# Mutating a minibinder against a Corynebacterium GNAT acetyltransferase

The target is a GNAT family acetyltransferase from Corynebacterium.

Target sequence: MMNTPMLRPPFEWPIPTPELKDEHVILRDVSLADVDEIVANAVDPETTKYLHIPSAYTRADAEEFVKKSEVRWAYEDPTEVGRMAGIITLRPHHLGSHSISMSYNTHPWARGRGLTTRAVRLAATCAINAGVDRIVVLTRATNTASRRVAEQSGFVFEGIARGAELHRDARYDVAQYGLLATDVVP

Starting binder: MSELEKSFFELVVEANAQYLVRANSSSLKYYYKLFLEYKEKNKESLKDLSLRETFDLFENWYEYGPF

Here is the predicted structure of the unmutated complex.
Amino acid sequence: MMNTPMLRPPFEWPIPTPELKDEHVILRDVSLADVDEIVANAVDPETTKYLHIPSAYTRADAEEFVKKSEVRWAYEDPTEVGRMAGIITLRPHHLGSHSISMSYNTHPWARGRGLTTRAVRLAATCAINAGVDRIVVLTRATNTASRRVAEQSGFVFEGIARGAELHRDARYDVAQYGLLATDVVP
Amino acid sequence: MSELEKSFFELVVEANAQYLVRANSSSLKYYYKLFLEYKEKNKESLKDLSLRETFDLFENWYEYGPF
């Protein structure tokens, strides 16, 4: 039986994005020092296969990305400080009804190292502590790396939305994963 | 409120009515801000599309294509 919260005010957006860390991963602000890595990631074929990145991505696009006020972190390996390993972004989902979506993308140099799973866990806990009830991850059904991260981070598989994502000239099946605040033991 | 913003929120209501009981102004303004950014970033591919068509593509991007 799903817990129904008392009527409470909608949570405010944005939520805080403090630095988060453990012995394996650091989550920090995205900054202009990350611009070269942001560009390198944005032009990577595996990244552009799954993400809706404009063609001909430039350094100016990355600088604009850094300048925008978004709820997100860059994350990094403590043994490679200063080298962005990826980005996690949060957004209101269902228009801010204490539900958010989370997206994450691992830089090519950092793939296959387990960093993203650790970063996702810290970010999810932070959001839940800020009053989020539910976090959704949506990723292409064929993106096995992204799905593994969701599964290893404690997200529960909820189904496949057939043809749900339109990207360029095609439709793709989307896997949906959910994490409830009540799934996370204090 | 501009005519564009008014039309945008009419489309939001049509598409999202079941969620609006819990929505708040900060989330709705954020959604509109992202819509405007989406339109500007994609203006060449959107130039011949109606507002409704643009909105549908924006909602697809918002749901599945964060950058």
């Amino acid at each position: 039986m799903m817990n129904t919260p008392m009527l409470r005010p909608p949570f405010e957006w944005p939520i805080p994005t403090p630095e988060l860390k453990d012995e394996h991963v650091i989550l920090r602000d995205v900054s202009l020092a990350d611009v070269d890595e942001i560009v390198a990631n944005a032009v990577d074929p595996e990244t552009t296969k799954y993400l809706h990145i404009p063609s001909a991505y430039t350094r100016a696009d990355a600088e604009e990305f850094v300048k925008k006020s978004e709820v997100r972190w860059a994350y990094e390996d403590p043994t490679e400080v200063g080298r962005m390993a990826g980005i996690i972004t949060l957004r209101p989902h269902h228009l801010g009804s204490h539900s958010i979506s989370m997206s994450y993308n691992t830089h090519p140099w950092a793939r296959g190292r387990g960093l993203t799973t650790r970063a996702v866990r810290l970010a999810a806990t932070c959001a839940i502590n800020a009053g989020v009830d539910r976090i959704v991850v949506l990723t292409r059904a064929t993106n096995t790396a992204s799905r593994r991260v969701a599964e290893q981070s404690g997200f529960v598989f909820e189904g496949i939305a057939r043809g749900a994502e339109l990207h360029r000239d095609a439709r793709y099946d989307v896997a949906q994963y959910g994490l409830l605040a009540t799934d996370v033991v204090p | 409120m501009s005519e564009l913003e008014k039309s945008f929120f009419e489309l939001v209501v049509e598409a999202n009515a079941q969620y609006l009981v819990r929505a708040n102004s900060s989330s709705l303004k954020y959604y509109y801000k992202l819509f405007l950014e989406y339109k500007e970033k994609n203006k060449e591919s959107l130039k011949d599309l109606s507002l409704r068509e643009t909105f549908d593509l924006f909602e697809n991007w918002y749901e599945y294509g964060p950058f």

All structures and outcomes here are computed predictions, and real binding may differ.

## Helix 3 and the tail

What does E63T+Y64E+P66Q do to the starting binder? E63, in helix 3, hydrogen-bonds to target H93 and touches L138. In the tail loop, Y64 lies against target L138, A164, E165 and V174, and P66 against target S103.

Result: Predicted affinity falls sharply, and the model cannot place the mutant reliably. Swapping a ring for a charge on a largely nonpolar patch is a plausible cause, but the three mutations cannot be separated.

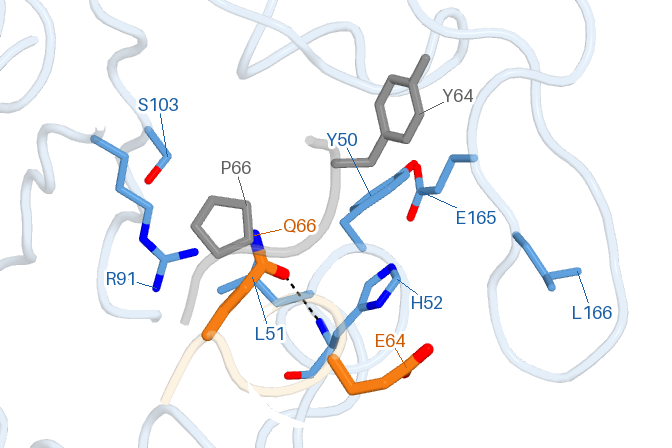
P66Q and Y64E near target H52, R91, S103 and E165, with old side chains gray, new ones orange and target residues blue. In every panel, a dashed line is a polar contact in that particular model; the description keeps to bonds found in a majority of the models.

## The entrance to helix 2

How does N24M+S26T fare? The binder's loop residue N24 touches target P10 and hydrogen-bonds to the F11 backbone. S26, in helix 2, hydrogen-bonds to target E12 and the W13 backbone.

Result: The mutant comes out behind in the prediction, with no dependable binding position. Methionine cannot replace asparagine's hydrogen bond, and threonine's extra methyl may crowd the site. The starting design remains the incumbent, the best so far.

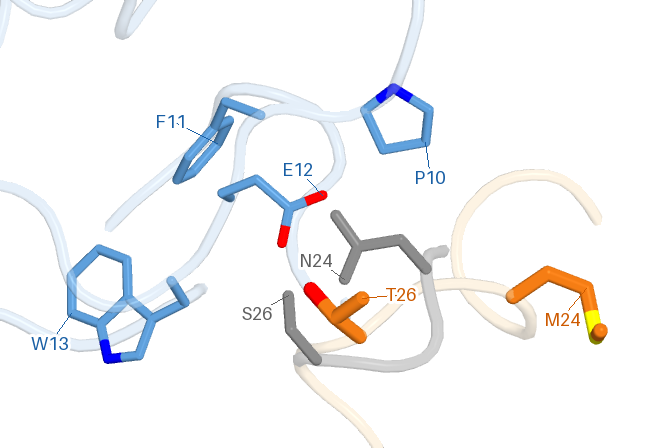
N24M and S26T, laid onto the earlier design's pose, beside target P10, F11, E12 and W13.

## The patch around target L138

What about Y64M alone? The binder's tyrosine spans target L138, A164, E165 and V174.

Result: The mutant is far less likely to bind, by the model, which finds no convincing arrangement for it. Methionine is hydrophobic too, so the patch probably needs something more specific, such as a broad, rigid ring.

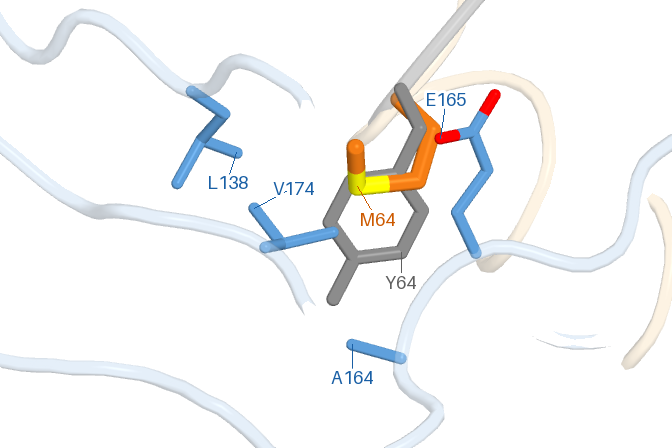
Y64M with target L138, A164, E165 and V174.

## Around target L95 and the binder's tail

What follows from L28F? This leucine in the binder's helix 2 only grazes target L95.

Result: Predicted affinity rises sharply, and the mutant becomes the incumbent. Yet F28 makes no lasting contact with the target. Binder V21 now meets target L95, while A23 and N24 lose their contacts. The ring may reposition the neighbouring loop, but the contacts do not explain so large a gain.

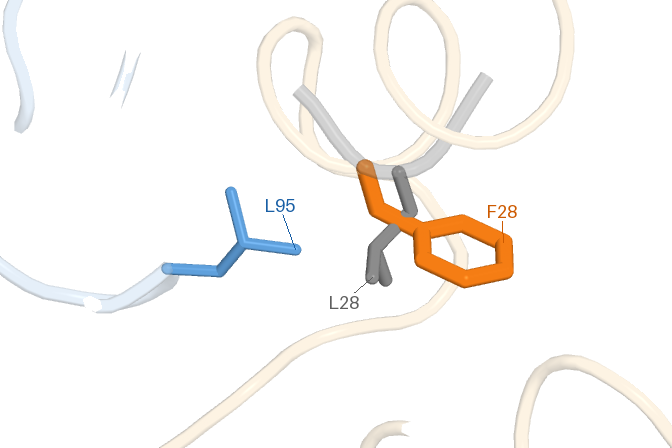
L28F near target L95.

And S27E+P66G? Binder S27, in helix 2, rests against target P92, while P66 in the tail only brushes target R91 and S103.

Result: The pair is expected to enhance affinity and is carried forward. E27 keeps P92, reaches target F11 and hydrogen-bonds to the target's G96 backbone. G66 makes little contact, but binder G65 gains a backbone hydrogen bond with target H52. Longer reach or a freer tail could each outweigh the hydrogen bonds lost at binder Y19, Y30 and E63.

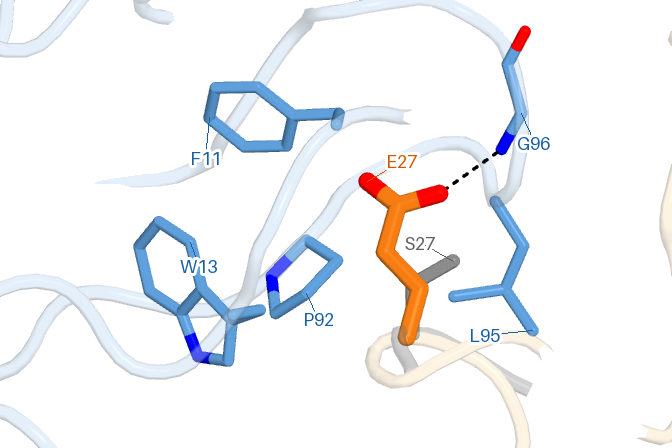
S27E among target F11, W13, P92, L95 and G96.

How does the model respond to A17P+F67Q? Binder A17 sits in a loop with no regular target contact, and the terminal F67 touches target L51, F65 and N105.

Result: This mutant comes out ahead in the prediction and takes over as incumbent. Q67 lies against target I53 and F65, and binder E63 regains target H93 and L138. P17 stays clear of the target, though it might stiffen its loop. Neither mutation can claim the gain alone.

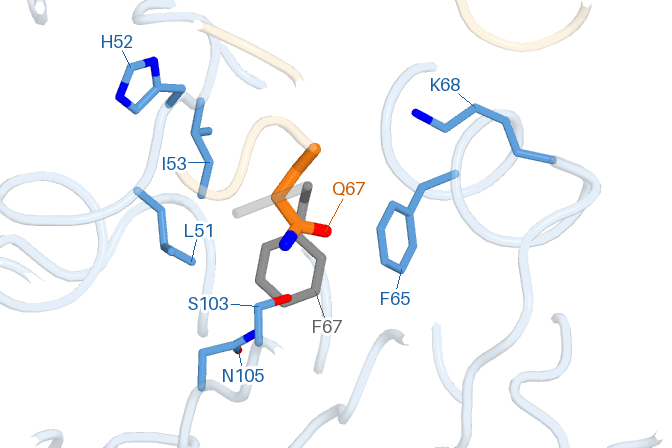
F67Q with target L51, I53, F65, K68 and N105.

## Helix 2 and its neighbours

What does S26L bring? The binder's serine nestles against target W13, hydrogen-bonding to its backbone and to target E12.

Result: The mutant is predicted to bind much worse. L26 loses the hydrogen bonds and hardly reaches W13. Read alongside the threonine mutant, this suggests a site that needs both a hydroxyl and a small side chain.

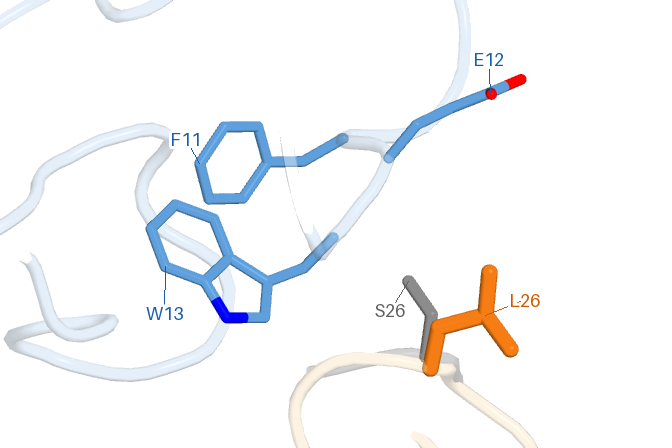
S26L beside target F11, E12 and W13.

Where does Y19W+E27L+K41S lead? Binder loop residue Y19 touches target H94 and L95. In helix 2, E27 contacts target F11, P92 and L95 and bonds to the G96 backbone, while K41 forms salt bridges with target D61 and E64.

Result: Predicted affinity falls, so the incumbent stays. W19 keeps only L95, L27 touches target F11, W13, P92 and G96 without a hydrogen bond, and S41 bonds to target K68 instead. The new contacts may not repay the lost polar pairings.

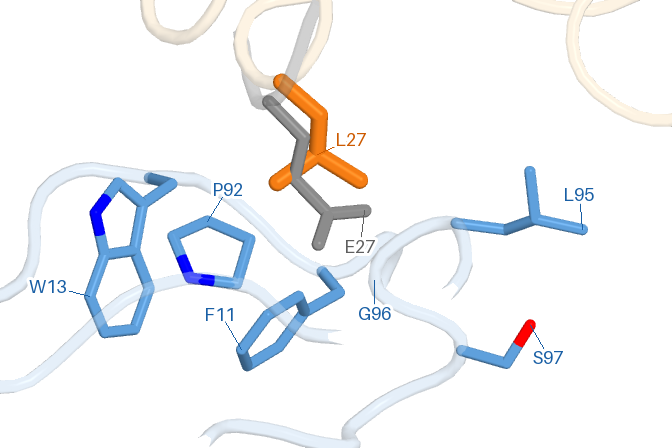
E27L among target F11, W13, P92, L95 and G96.

## The strand at target R91 and P92

What happens with K33H+L34I+Y62R? In the binder's helix 2, K33 hydrogen-bonds to target S69 and L34 leans on target E70. Y62, in helix 3, lies along target R91, bonds to it through its own backbone, and hydrogen-bonds to the P92 backbone.

Result: The mutant comes out far behind in the prediction. H33 and R62 preserve the old contacts, but I34 only skims S69 and E70. Binder W61 loses R91, and K41 its bridge to target E64. A positive charge beside R91 may be unwelcome, though this is not tested alone.

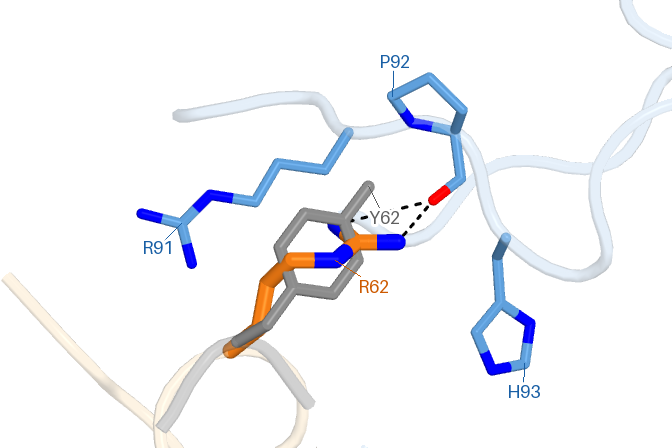
Y62R beside target R91, P92 and H93.

What of W61Y+E63L, both in the binder's helix 3? W61 rests on target R91, and E63 hydrogen-bonds to target H93 and touches L138.

Result: Predicted affinity is essentially unchanged, and the incumbent is kept. Y61 makes only glancing contact with target K68 and R91, while L63 sits against H93 and L138. Binder Y64 gains a backbone bond to target H52. Either these positions are tolerant or the effects cancel.

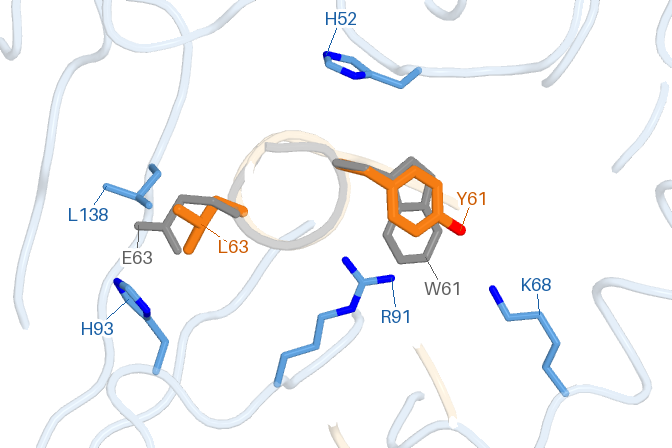
E63L and W61Y with target H52, K68, R91, H93 and L138.

How does F28W+Y30F+E63D compare? Binder F28 grazes target L95. Y30, also in helix 2, lies among target W13, E70 and P92 and bonds to the S69 and V71 backbone. Binder E63 contacts target H93 and L138.

Result: The mutant is predicted to bind better and is the new incumbent. F30 keeps the ring's contacts, suggesting the hydroxyl is dispensable. W28 and D63 make only faint contact, but backbone hydrogen bonds appear between binder V21 and target L95, and from binder Y64 and G65 to target H52. These may explain the gain, though no single mutation earns the credit.

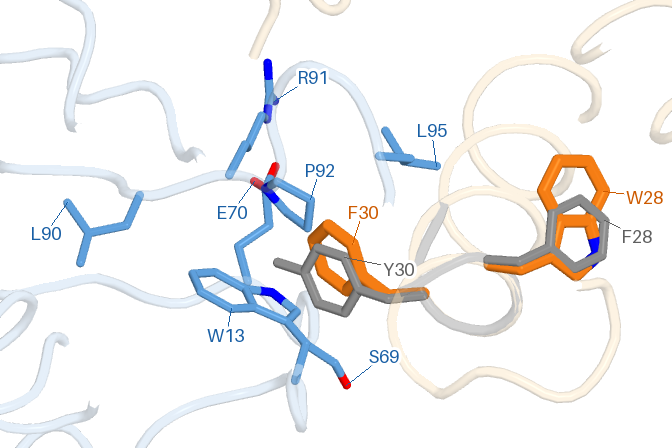
Y30F and F28W with target W13, S69, E70, P92 and L95.

## Helix 2 and the loop before it

What does S25T+E37I change? Binder S25, just before helix 2, has no stable target contact, and E37, within the helix, only brushes target K68.

Result: The pair is expected to reduce affinity greatly. Neither new residue holds the target, but the binder shifts, and its L20 and V21 lose their backbone bonds to target L95. The branched side chains might disturb the binder's own shape; their contacts offer no explanation.

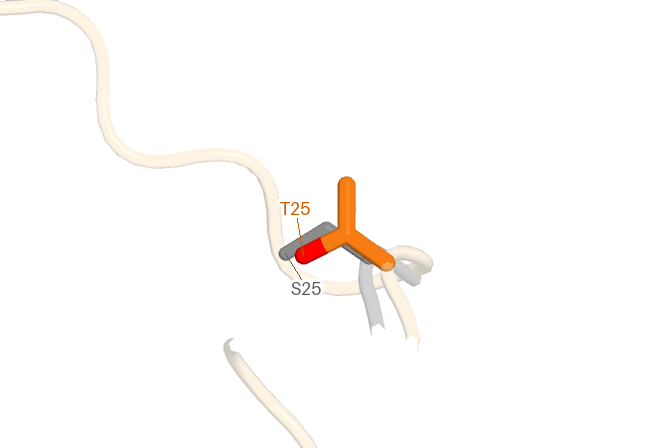
S25T, with the old binder laid onto the new pose and no target residue close enough to draw.

And R22L+S26A+L34M? Binder loop residue R22 has no persistent target contact, S26 touches target W13 and bonds to its backbone, and L34 meets target E70.

Result: By the model, this mutant is less likely to bind, and it is set aside. L22 reaches target L95 and G96 and M34 keeps E70, but A26 cannot make the hydrogen bond. Binder L20 and V21 also lose their backbone bonds to L95. Either loss could contribute.

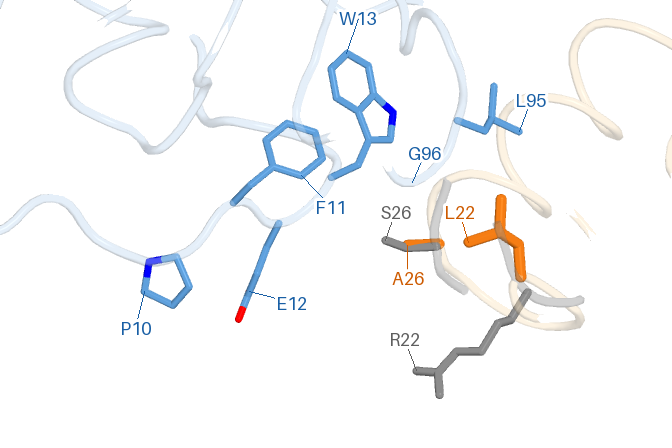
S26A and R22L with target F11, E12, W13, L95 and G96.

## The tail at target H52 and its partners

How does Y19S+E27L+Y64N fare? Binder Y19 touches target H94 and L95, and E27 touches target P92 and bonds to the G96 backbone. Binder Y64 covers the target's L138 patch and bonds through its backbone to target H52.

Result: Predicted affinity drops steeply, and no trustworthy complex emerges. Losing Y64 may be enough, as Y64M suggests, although the other mutations could add to the cost.

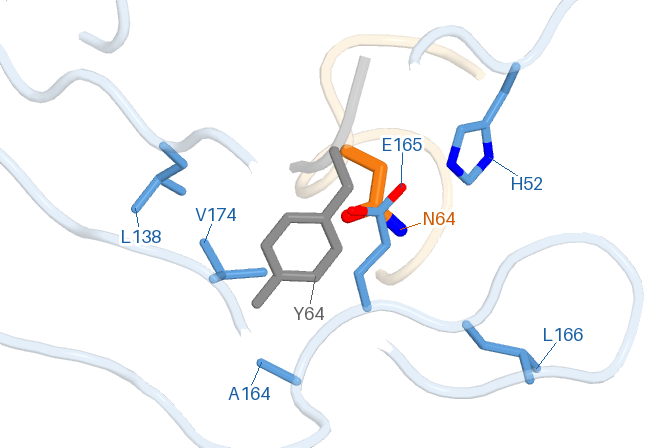
Y64N, laid onto the earlier design's pose, with target H52, L138, A164, E165 and V174.

What comes of E37D+Y62W+G65V? Binder E37 skims target K68, Y62 holds target R91 and P92, and G65 pairs backbone to backbone with target H52.

Result: The mutant is predicted to bind far worse, and its placement is uncertain. Tryptophan lacks tyrosine's hydroxyl, and valine may forbid a backbone shape that glycine allows. Neither idea is tested separately.

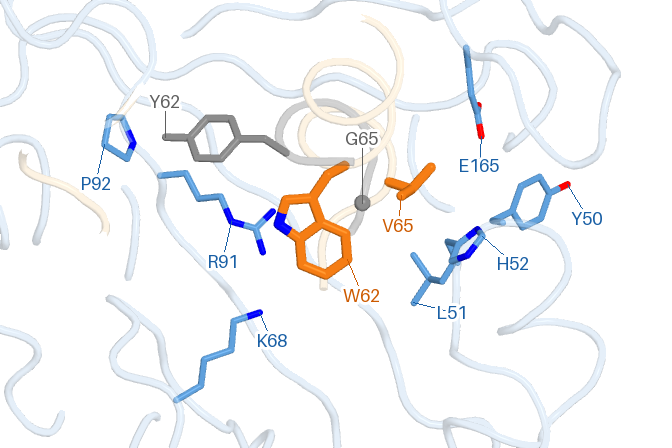
G65V and Y62W near target H52, K68, R91, P92 and E165.

What does Y64R do? The binder's tyrosine contacts target L138, A164, E165 and V174, with its backbone bonded to target H52.

Result: It comes out far behind the incumbent in the prediction. R64 forms a salt bridge with E165 and bonds to the backbone of target Y50, but gives up L138, A164, V174 and H52. Binder F30 and L34 also lose target E70. A charge pair apparently cannot replace the ring's broad coverage.

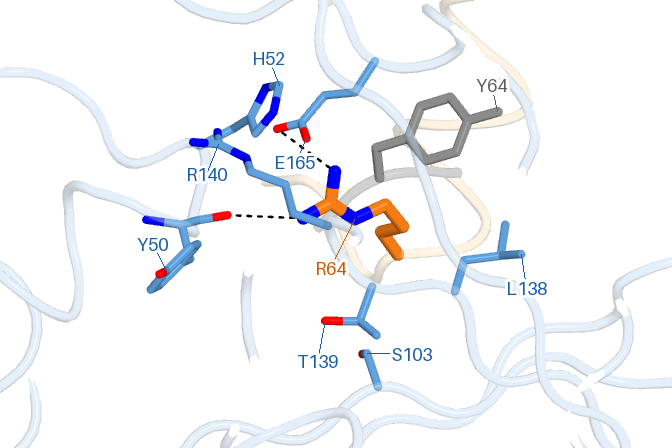
Y64R with target Y50, H52, L138 and E165.

## What the target wants

The best design carries A17P+S27E+L28W+Y30F+E63D+P66G+F67Q. It is predicted to bind far better than the start, with a confidently modelled interface.

Final binder: MSELEKSFFELVVEANPQYLVRANSSEWKFYYKLFLEYKEKNKESLKDLSLRETFDLFENWYDYGGQ

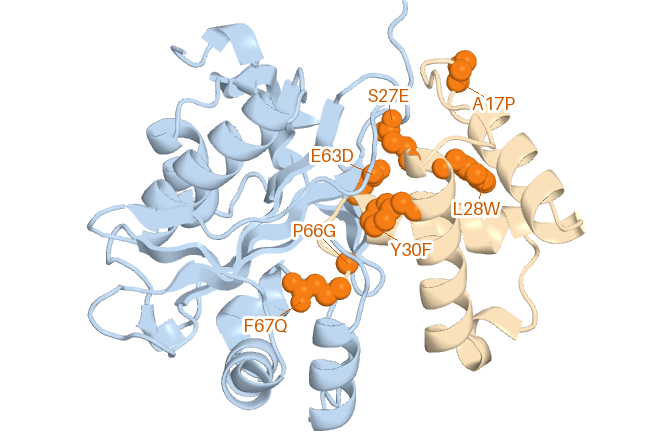
The whole final complex, with the target pale blue, the binder pale orange and side chains that differ from the start as orange spheres.

The predictions most clearly favor tyrosine at binder position 64, over target L138, A164, E165 and V174, and serine at binder position 26, against target W13. Each loses heavily when replaced alone. They also favor an aromatic residue at 28, although its benefit appears indirect.

With less certainty, because these mutations come in groups, they favor binder E27 reaching the target's G96 backbone, a ring at 30 between target W13 and P92, Y62 along target R91, and K41 facing target D61 and E64. A glycine-rich tail suits target H52, and the binder's L20 and V21 backbone pairs with target L95. Binder positions 61 and 63 look more forgiving.

The predictions argue against flexible or charged replacements for Y64, and against adding bulk or removing the hydroxyl at S26. They also caution against assuming that residues with little target contact, such as binder S25 and E37, are free to change.